User: How does the starting design, a minibinder, sit on its target, a LuxR-family transcriptional regulator from Bacillales?

Target: MADGADQMSMTIHVGGMSRMEAIPHARPLSPREKEVALLIARGYKDEEISKALYISRRRVGEIVCTIKEKWHVRSRVEIGVMVYHLGWLVFNEVRAE

Starting binder: MSEEEEEEEEEELSEETYKRMEEEGISAIKLFVDLSGERFVNYEKLLKVMEEQIEINLDDPAERKVMKRVVRKNAKKYLEKFLSSQ

Computed backbone of the complex, before any changes:
Amino acid sequence: MADGADQMSMTIHVGGMSRMEAIPHARPLSPREKEVALLIARGYKDEEISKALYISRRRVGEIVCTIKEKWHVRSRVEIGVMVYHLGWLVFNEVRAE
Amino acid sequence: MSEEEEEEEEEELSEETYKRMEEEGISAIKLFVDLSGERFVNYEKLLKVMEEQIEINLDDPAERKVMKRVVRKNAKKYLEKFLSSQ
């Protein structure tokens, strides 16, 4: 049986050699910011992120804003693209919510 | 029902919101293309990733429709630009 249900058969190019180097001036995310970015890329809404991380929805919004500033992006869609590119989804598959 | 003959998803966006969806859509395309760093950036894969992220990260159906349209209209241009700069 093909296990493509989770992988989307994307054939993730894990060997992407220019992770943070593709955005040389991007600042690293804090551990909490990484958690938020991962949840965004997985499709979690702010309310769900708030519950999963035990922080207020306002705090989630502040963290998203900080991610955008650090990565020089303007939207949550771009955050998802970046997480996808960095390969974090393959590393951090979520199975338990 | 003043707008029944139009799709239930057709909510008019302010001009500012419309422009924001355009800017964000184009920015996302450029990011995907820049990060790919490969000679074989696939148009269909780009669209699939963009539409998935748009669907899951925009709650407003009207905003989703606009950004998806922007991505479809502009993705080919940026892919061609990337390929021509190799």
């Amino acid at each position: 049986m093909a296990d493509g249900a989770d992988q989307m058969s994307m054939t993730i190019h894990v060997g992407g050699m220019s992770r943070m180097e593709a955005i040389p001036h991007a600042r690293p995310l804090s551990p909490r910011e990484k958690e938020v970015a991962l949840l965004i890329a997985r499709g979690y809404k702010d309310e769900e992120i708030s519950k999963a991380l035990y922080i207020s929805r306002r705090r989630v919004g502040e963290i998203v804003c900080t991610i955008k500033e650090k990565w020089h992006v303007r939207s949550r869609v771009e955050i998802g693209v970046m997480v996808y590119h960095l390969g974090w989804l393959v590393f951090n598959e979520v199975r338990a919510e | 029902m003043s707008e029944e003959e139009e799709e239930e998803e057709e909510e008019e966006l302010s001009e500012e919101t419309y422009k924001r969806m355009e800017e964000e859509g184009i920015s996302a395309i450029k990011l995907f293309v820049d990060l790919s760093g490969e000679r074989f950036v696939n148009y269909e894969k780009l669209l699939k990733v963009m539409e998935e992220q748009i669907e899951i990260n925009l709650d407003d159906p009207a905003e989703r429709k606009v950004m998806k349209r922007v991505v479809r209209k502009n993705a080919k241009k940026y892919l061609e630009k990337f390929l021509s700069s190799q």

Reply: All structures and binding outcomes here are computed predictions, not measurements. The binder's second helix lays L31, F32 and L35 across target V81, M82 and H85, while its S27 hydrogen-bonds to target E78. On its third helix, V49 meets target Y84, I54 meets target V77, and Q53 and N57 hydrogen-bond to the target backbone at A41 and I40.

User: Do two binder replacements, K to E at position 45 and E to Y at position 52, improve complementarity?

Reply: Yes, predicted binding improves, making this candidate the baseline. K45 only grazes target Y84, whereas E45 packs against it and forms a hydrogen bond. Y52 brushes target A41, and the pose shifts, bringing binder F32 onto Y84. Neither replacement can claim sole credit.

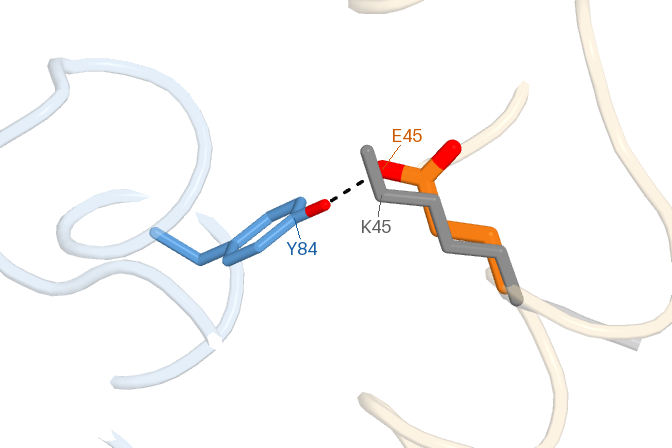
K to E at position 45 near target Y84, with the old side chain gray, the new orange and target residues blue. Each close-up shows one of several predicted models, with close polar atoms joined by dashes; the discussion ignores those that don't recur across predictions.

User: Would S to A at position 27, A to F at position 28 and Q to R at position 53 be a gain or a loss?

Reply: A large predicted loss, with no reliable pose. Hydrogen bonds from S27 and Q53 are at stake, and phenylalanine may crowd target V77 and E78, but the causes are inseparable.

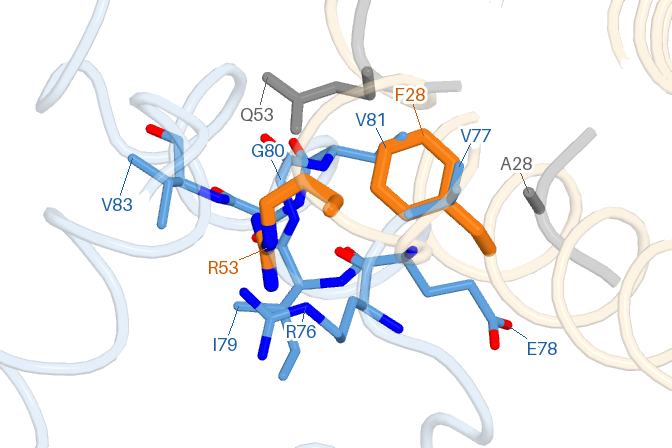
Q to R at position 53 and A to F at position 28, overlaid on the earlier pose near target V77, E78 and G80.

User: Is Y to M at position 52 a stronger binder?

Reply: No, it is predicted to bind about as well. Methionine trades a faint touch on target A41 for packing on target F91 and V94, so the ring seems dispensable. Y52 stays.

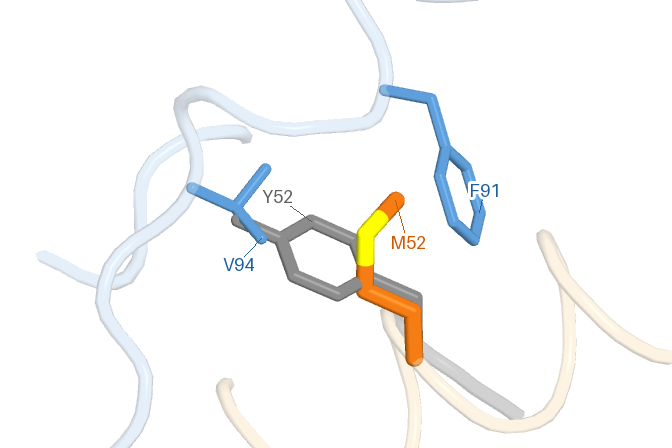
Y to M at position 52 near target F91 and V94.

User: Suppose we introduce K to L at position 48. What happens?

Reply: Predicted binding stays put. Lysine's carbon chain and leucine both rest on target F91, suggesting the charge matters little.

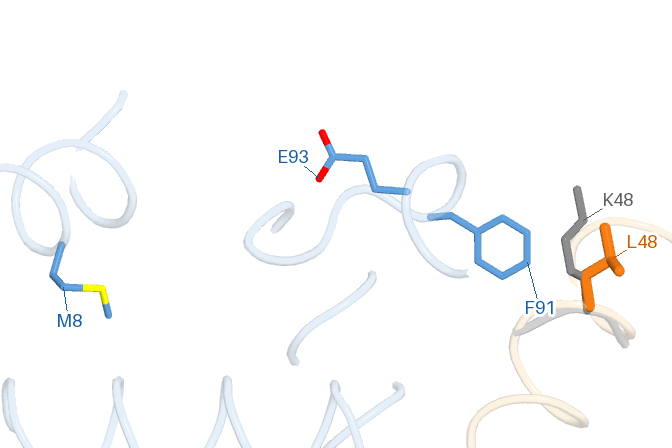
K to L at position 48 near target M8, F91 and E93.

User: If E to D at position 45 were the only difference, would binding remain the same?

Reply: Yes, roughly, in the prediction. The shorter aspartate loses its hold on target Y84, while binder M67 gains contact with target V77. That hydrogen bond appears nonessential here, though E45 stays.

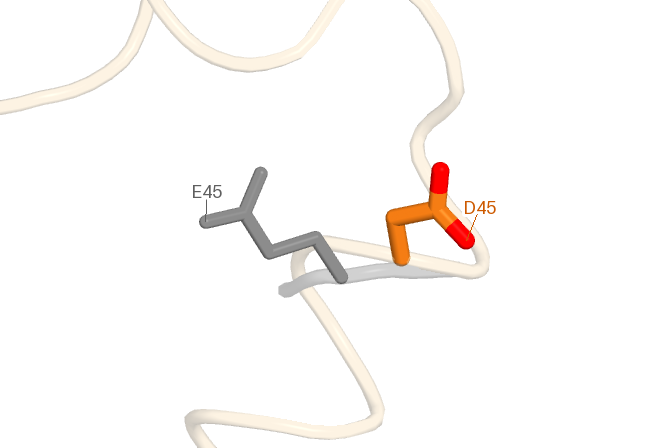
E to D at position 45, with no target residue close enough to draw.

User: Where does M to L at position 50 land relative to the baseline?

Reply: Above it in predicted binding, so L50 is carried forward. Both side chains merely skim target V81, leaving the gain unexplained by contacts.

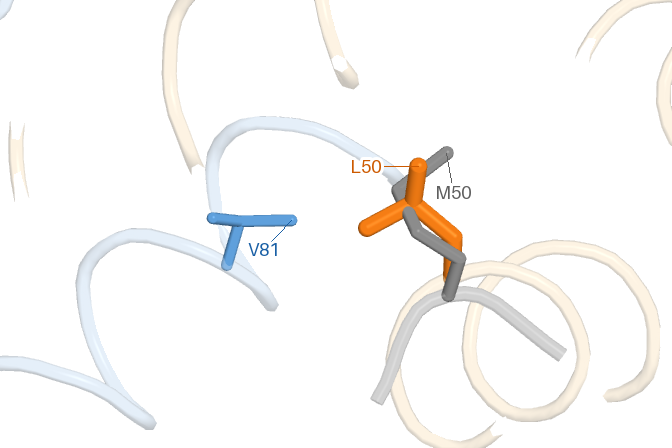
M to L at position 50 near target V81.

User: Do S to A at position 36 and E to D at position 45 improve the fit?

Reply: No, modelled binding worsens. Alanine cannot make serine's hydrogen bond to target H85, aspartate lets go of target Y84, and the pose shifts. D45 alone is neutral on the previous baseline, which casts suspicion on A36 or the combination.

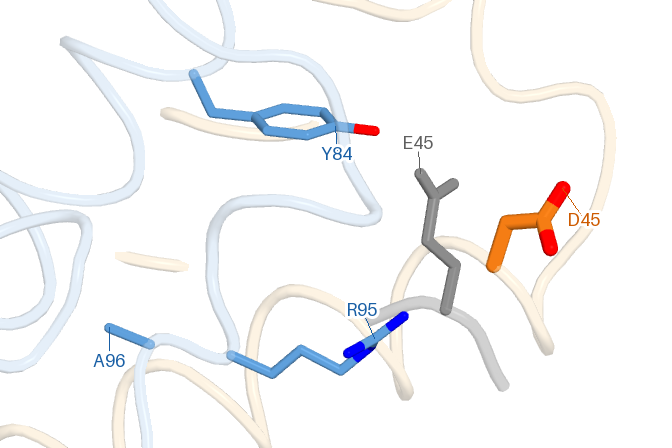
E to D at position 45 near target Y84, R95 and A96.

User: Would L to Y at position 31, F to P at position 32 and K to Y at position 48 be a gain or a loss?

Reply: A severe predicted loss, and the pose becomes uncertain. L31 and F32 normally cover the target's hydrophobic patch around V81. Tyrosine may be too bulky at 31, and proline may disrupt the helix.

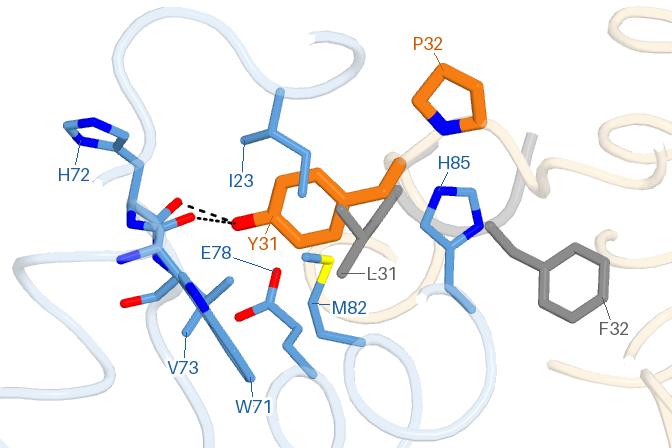
L to Y at position 31 and F to P at position 32 near target E78, M82 and H85.

User: Does A to M at position 28 make a stronger binder?

Reply: No, a much weaker one is predicted. Methionine presses on target V77 and E78, which alanine hardly reaches, but binder E23 loses its salt bridge to target R74 and binder E24 leaves target S75. The bulk probably wedges the helix away.

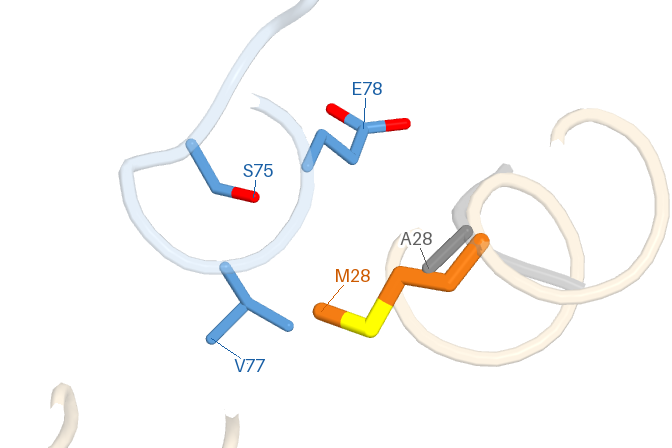
A to M at position 28 near target S75, V77 and E78.

User: What happens with S to W at position 36?

Reply: Predicted binding decreases. Tryptophan still hydrogen-bonds to target H85 and adds packing, yet binder E23 and E45 lose their bonds to target R74 and Y84. The large ring may unsettle the wider fit.

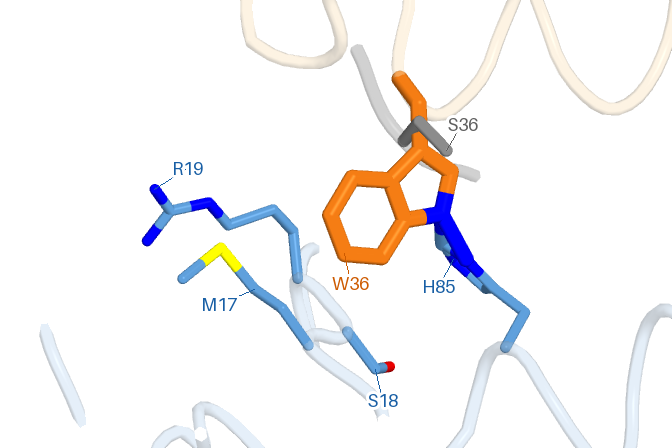
S to W at position 36 near target R19 and H85.

User: With only V to F at position 49, Y to E at position 52 and I to T at position 54, would binding hold steady?

Reply: No, it is predicted to fall sharply, leaving no trustworthy pose. In this baseline, the three pack on target Y84, F91 and V77, respectively. Added bulk at 49 or polarity at 52 and 54 could spoil those hydrophobic contacts.

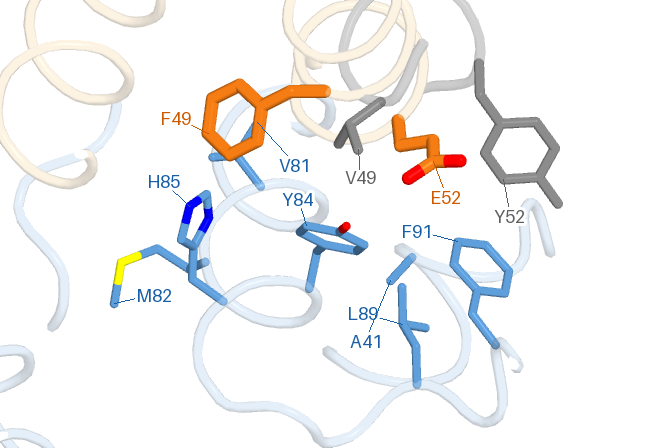
Y to E at position 52 and V to F at position 49, overlaid on the earlier pose near target Y84 and F91.

User: Where does I to N at position 56 land?

Reply: On par, by prediction. Asparagine keeps contact with target G43 but not R42, and binder E23 loses its salt bridge. This site apparently tolerates polarity.

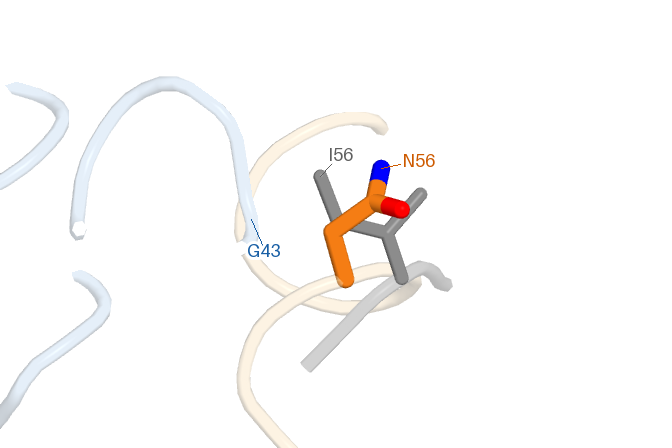
I to N at position 56 near target G43.

User: Does E to D at position 24 improve complementarity?

Reply: No, computed binding is essentially unchanged. Aspartate still meets target S75, and its nearness to the like-charged target E78 brings no evident penalty.

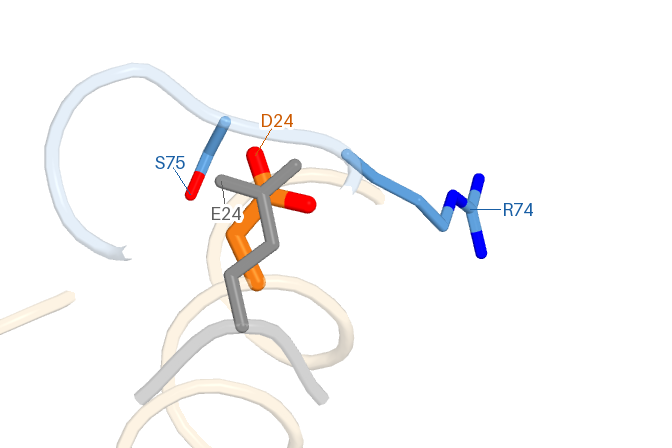
E to D at position 24 near target R74 and S75.

User: Would A to V at position 28, L to V at position 35 and I to A at position 54 help or hurt?

Reply: The model predicts they hurt badly, and offers no dependable pose. Valine may crowd position 28, while shortening L35 and I54 likely removes packing on target M82, H85 and V77.

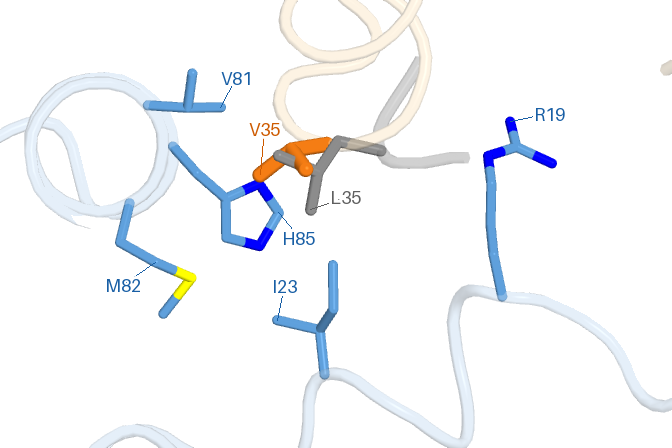
L to V at position 35 near target I23, M82 and H85.

User: Is a candidate with E to L at position 12, I to K at position 56 and L to V at position 58 stronger?

Reply: Yes, it is predicted to be stronger and becomes the baseline. Position 12 stays off the interface, K56 touches target G43 but not R42, and position 58 still just grazes target V77. Binder K48 gains packing on target F91, while E23 loses its salt bridge. These contacts single out no cause.

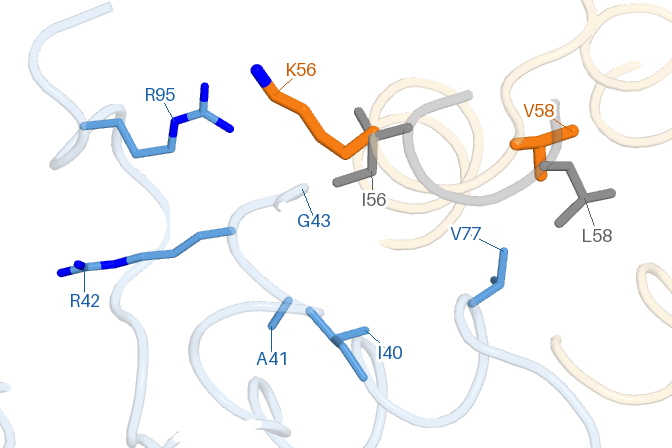
I to K at position 56 and L to V at position 58 near target R42, G43 and V77.

User: What if we introduce E to S at position 24?

Reply: Expected binding stays level. Serine loses touch with target S75, perhaps offset by binder F32 and M67 gaining contact with target H85 and V77.

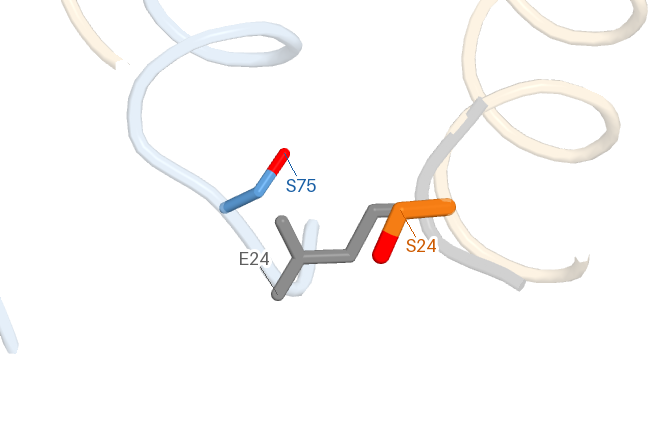
E to S at position 24 near target S75.

User: If only E to D at position 23 and N to Q at position 57 differed, would binding remain the same?

Reply: No, predicted binding would decrease. Either acid barely reaches target R74. Glutamine keeps asparagine's hydrogen bonds to target I40 and R76 and adds contact with target V77. The pose shifts, possibly to accommodate its length, but the contacts show no clear culprit.

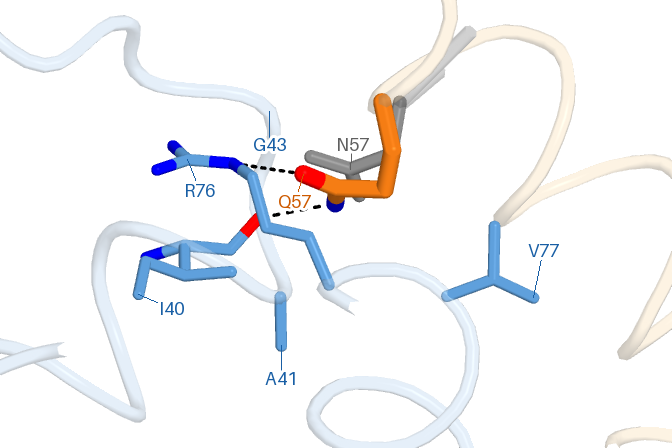
N to Q at position 57 near target I40, R76 and V77.

User: Where does a candidate with A to H at position 28 and Q to M at position 53 land?

Reply: Far below the baseline in predicted binding. Histidine adds packing and hydrogen bonds at target E78, but methionine loses glutamine's bond to the target A41 backbone, and binder F32 leaves target V81. Crowding at 28 is again plausible, though not isolated.

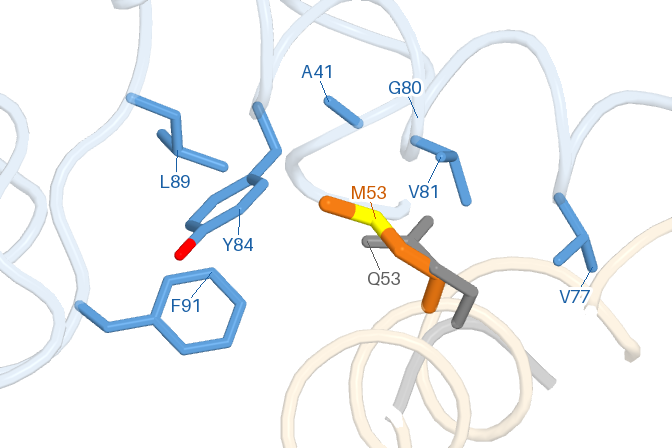
Q to M at position 53 near target A41, V77 and G80.

User: Which design is best overall, and what does this target want?

Reply: The baseline carrying L12, E45, L50, Y52, K56 and V58 is predicted to bind far better than the start, with a confidently modelled interface.

Final binder: MSEEEEEEEEELLSEETYKRMEEEGISAIKLFVDLSGERFVNYEELLKVLEYQIEKNVDDPAERKVMKRVVRKNAKKYLEKFLSSQ

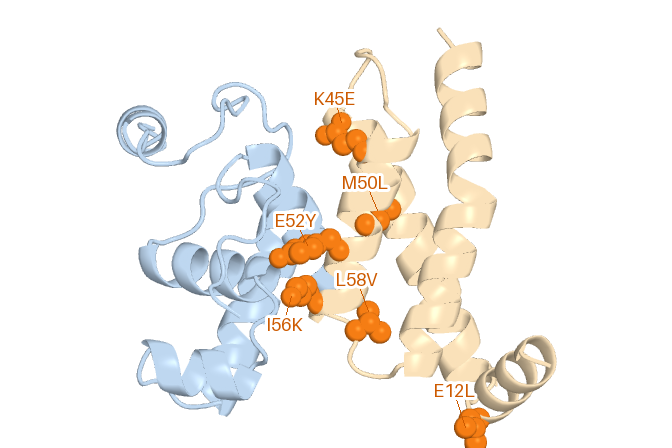
The final complex, with the target pale blue, the binder pale orange and replaced side chains as orange spheres.

The predictions favor hydrophobic binder residues L31, F32, L35, V49 and I54 over target V77, V81, M82, Y84 and H85. They also favor keeping polar S27, Q53 and N57 to bond with target E78, A41, I40 and R76. Evidence for these positions comes from contacts and combined replacements, so their individual importance is uncertain.

Leucine is preferred to methionine at binder position 50, and serine looks safest at 36. There is latitude at 24, 45, 48, 52 and 56. Avoid enlarging A28, since every candidate that does so fares far worse, and be wary of proline or polar replacements in the hydrophobic patch. Extra local contact can come with weaker predicted binding when the rest of the interface loosens.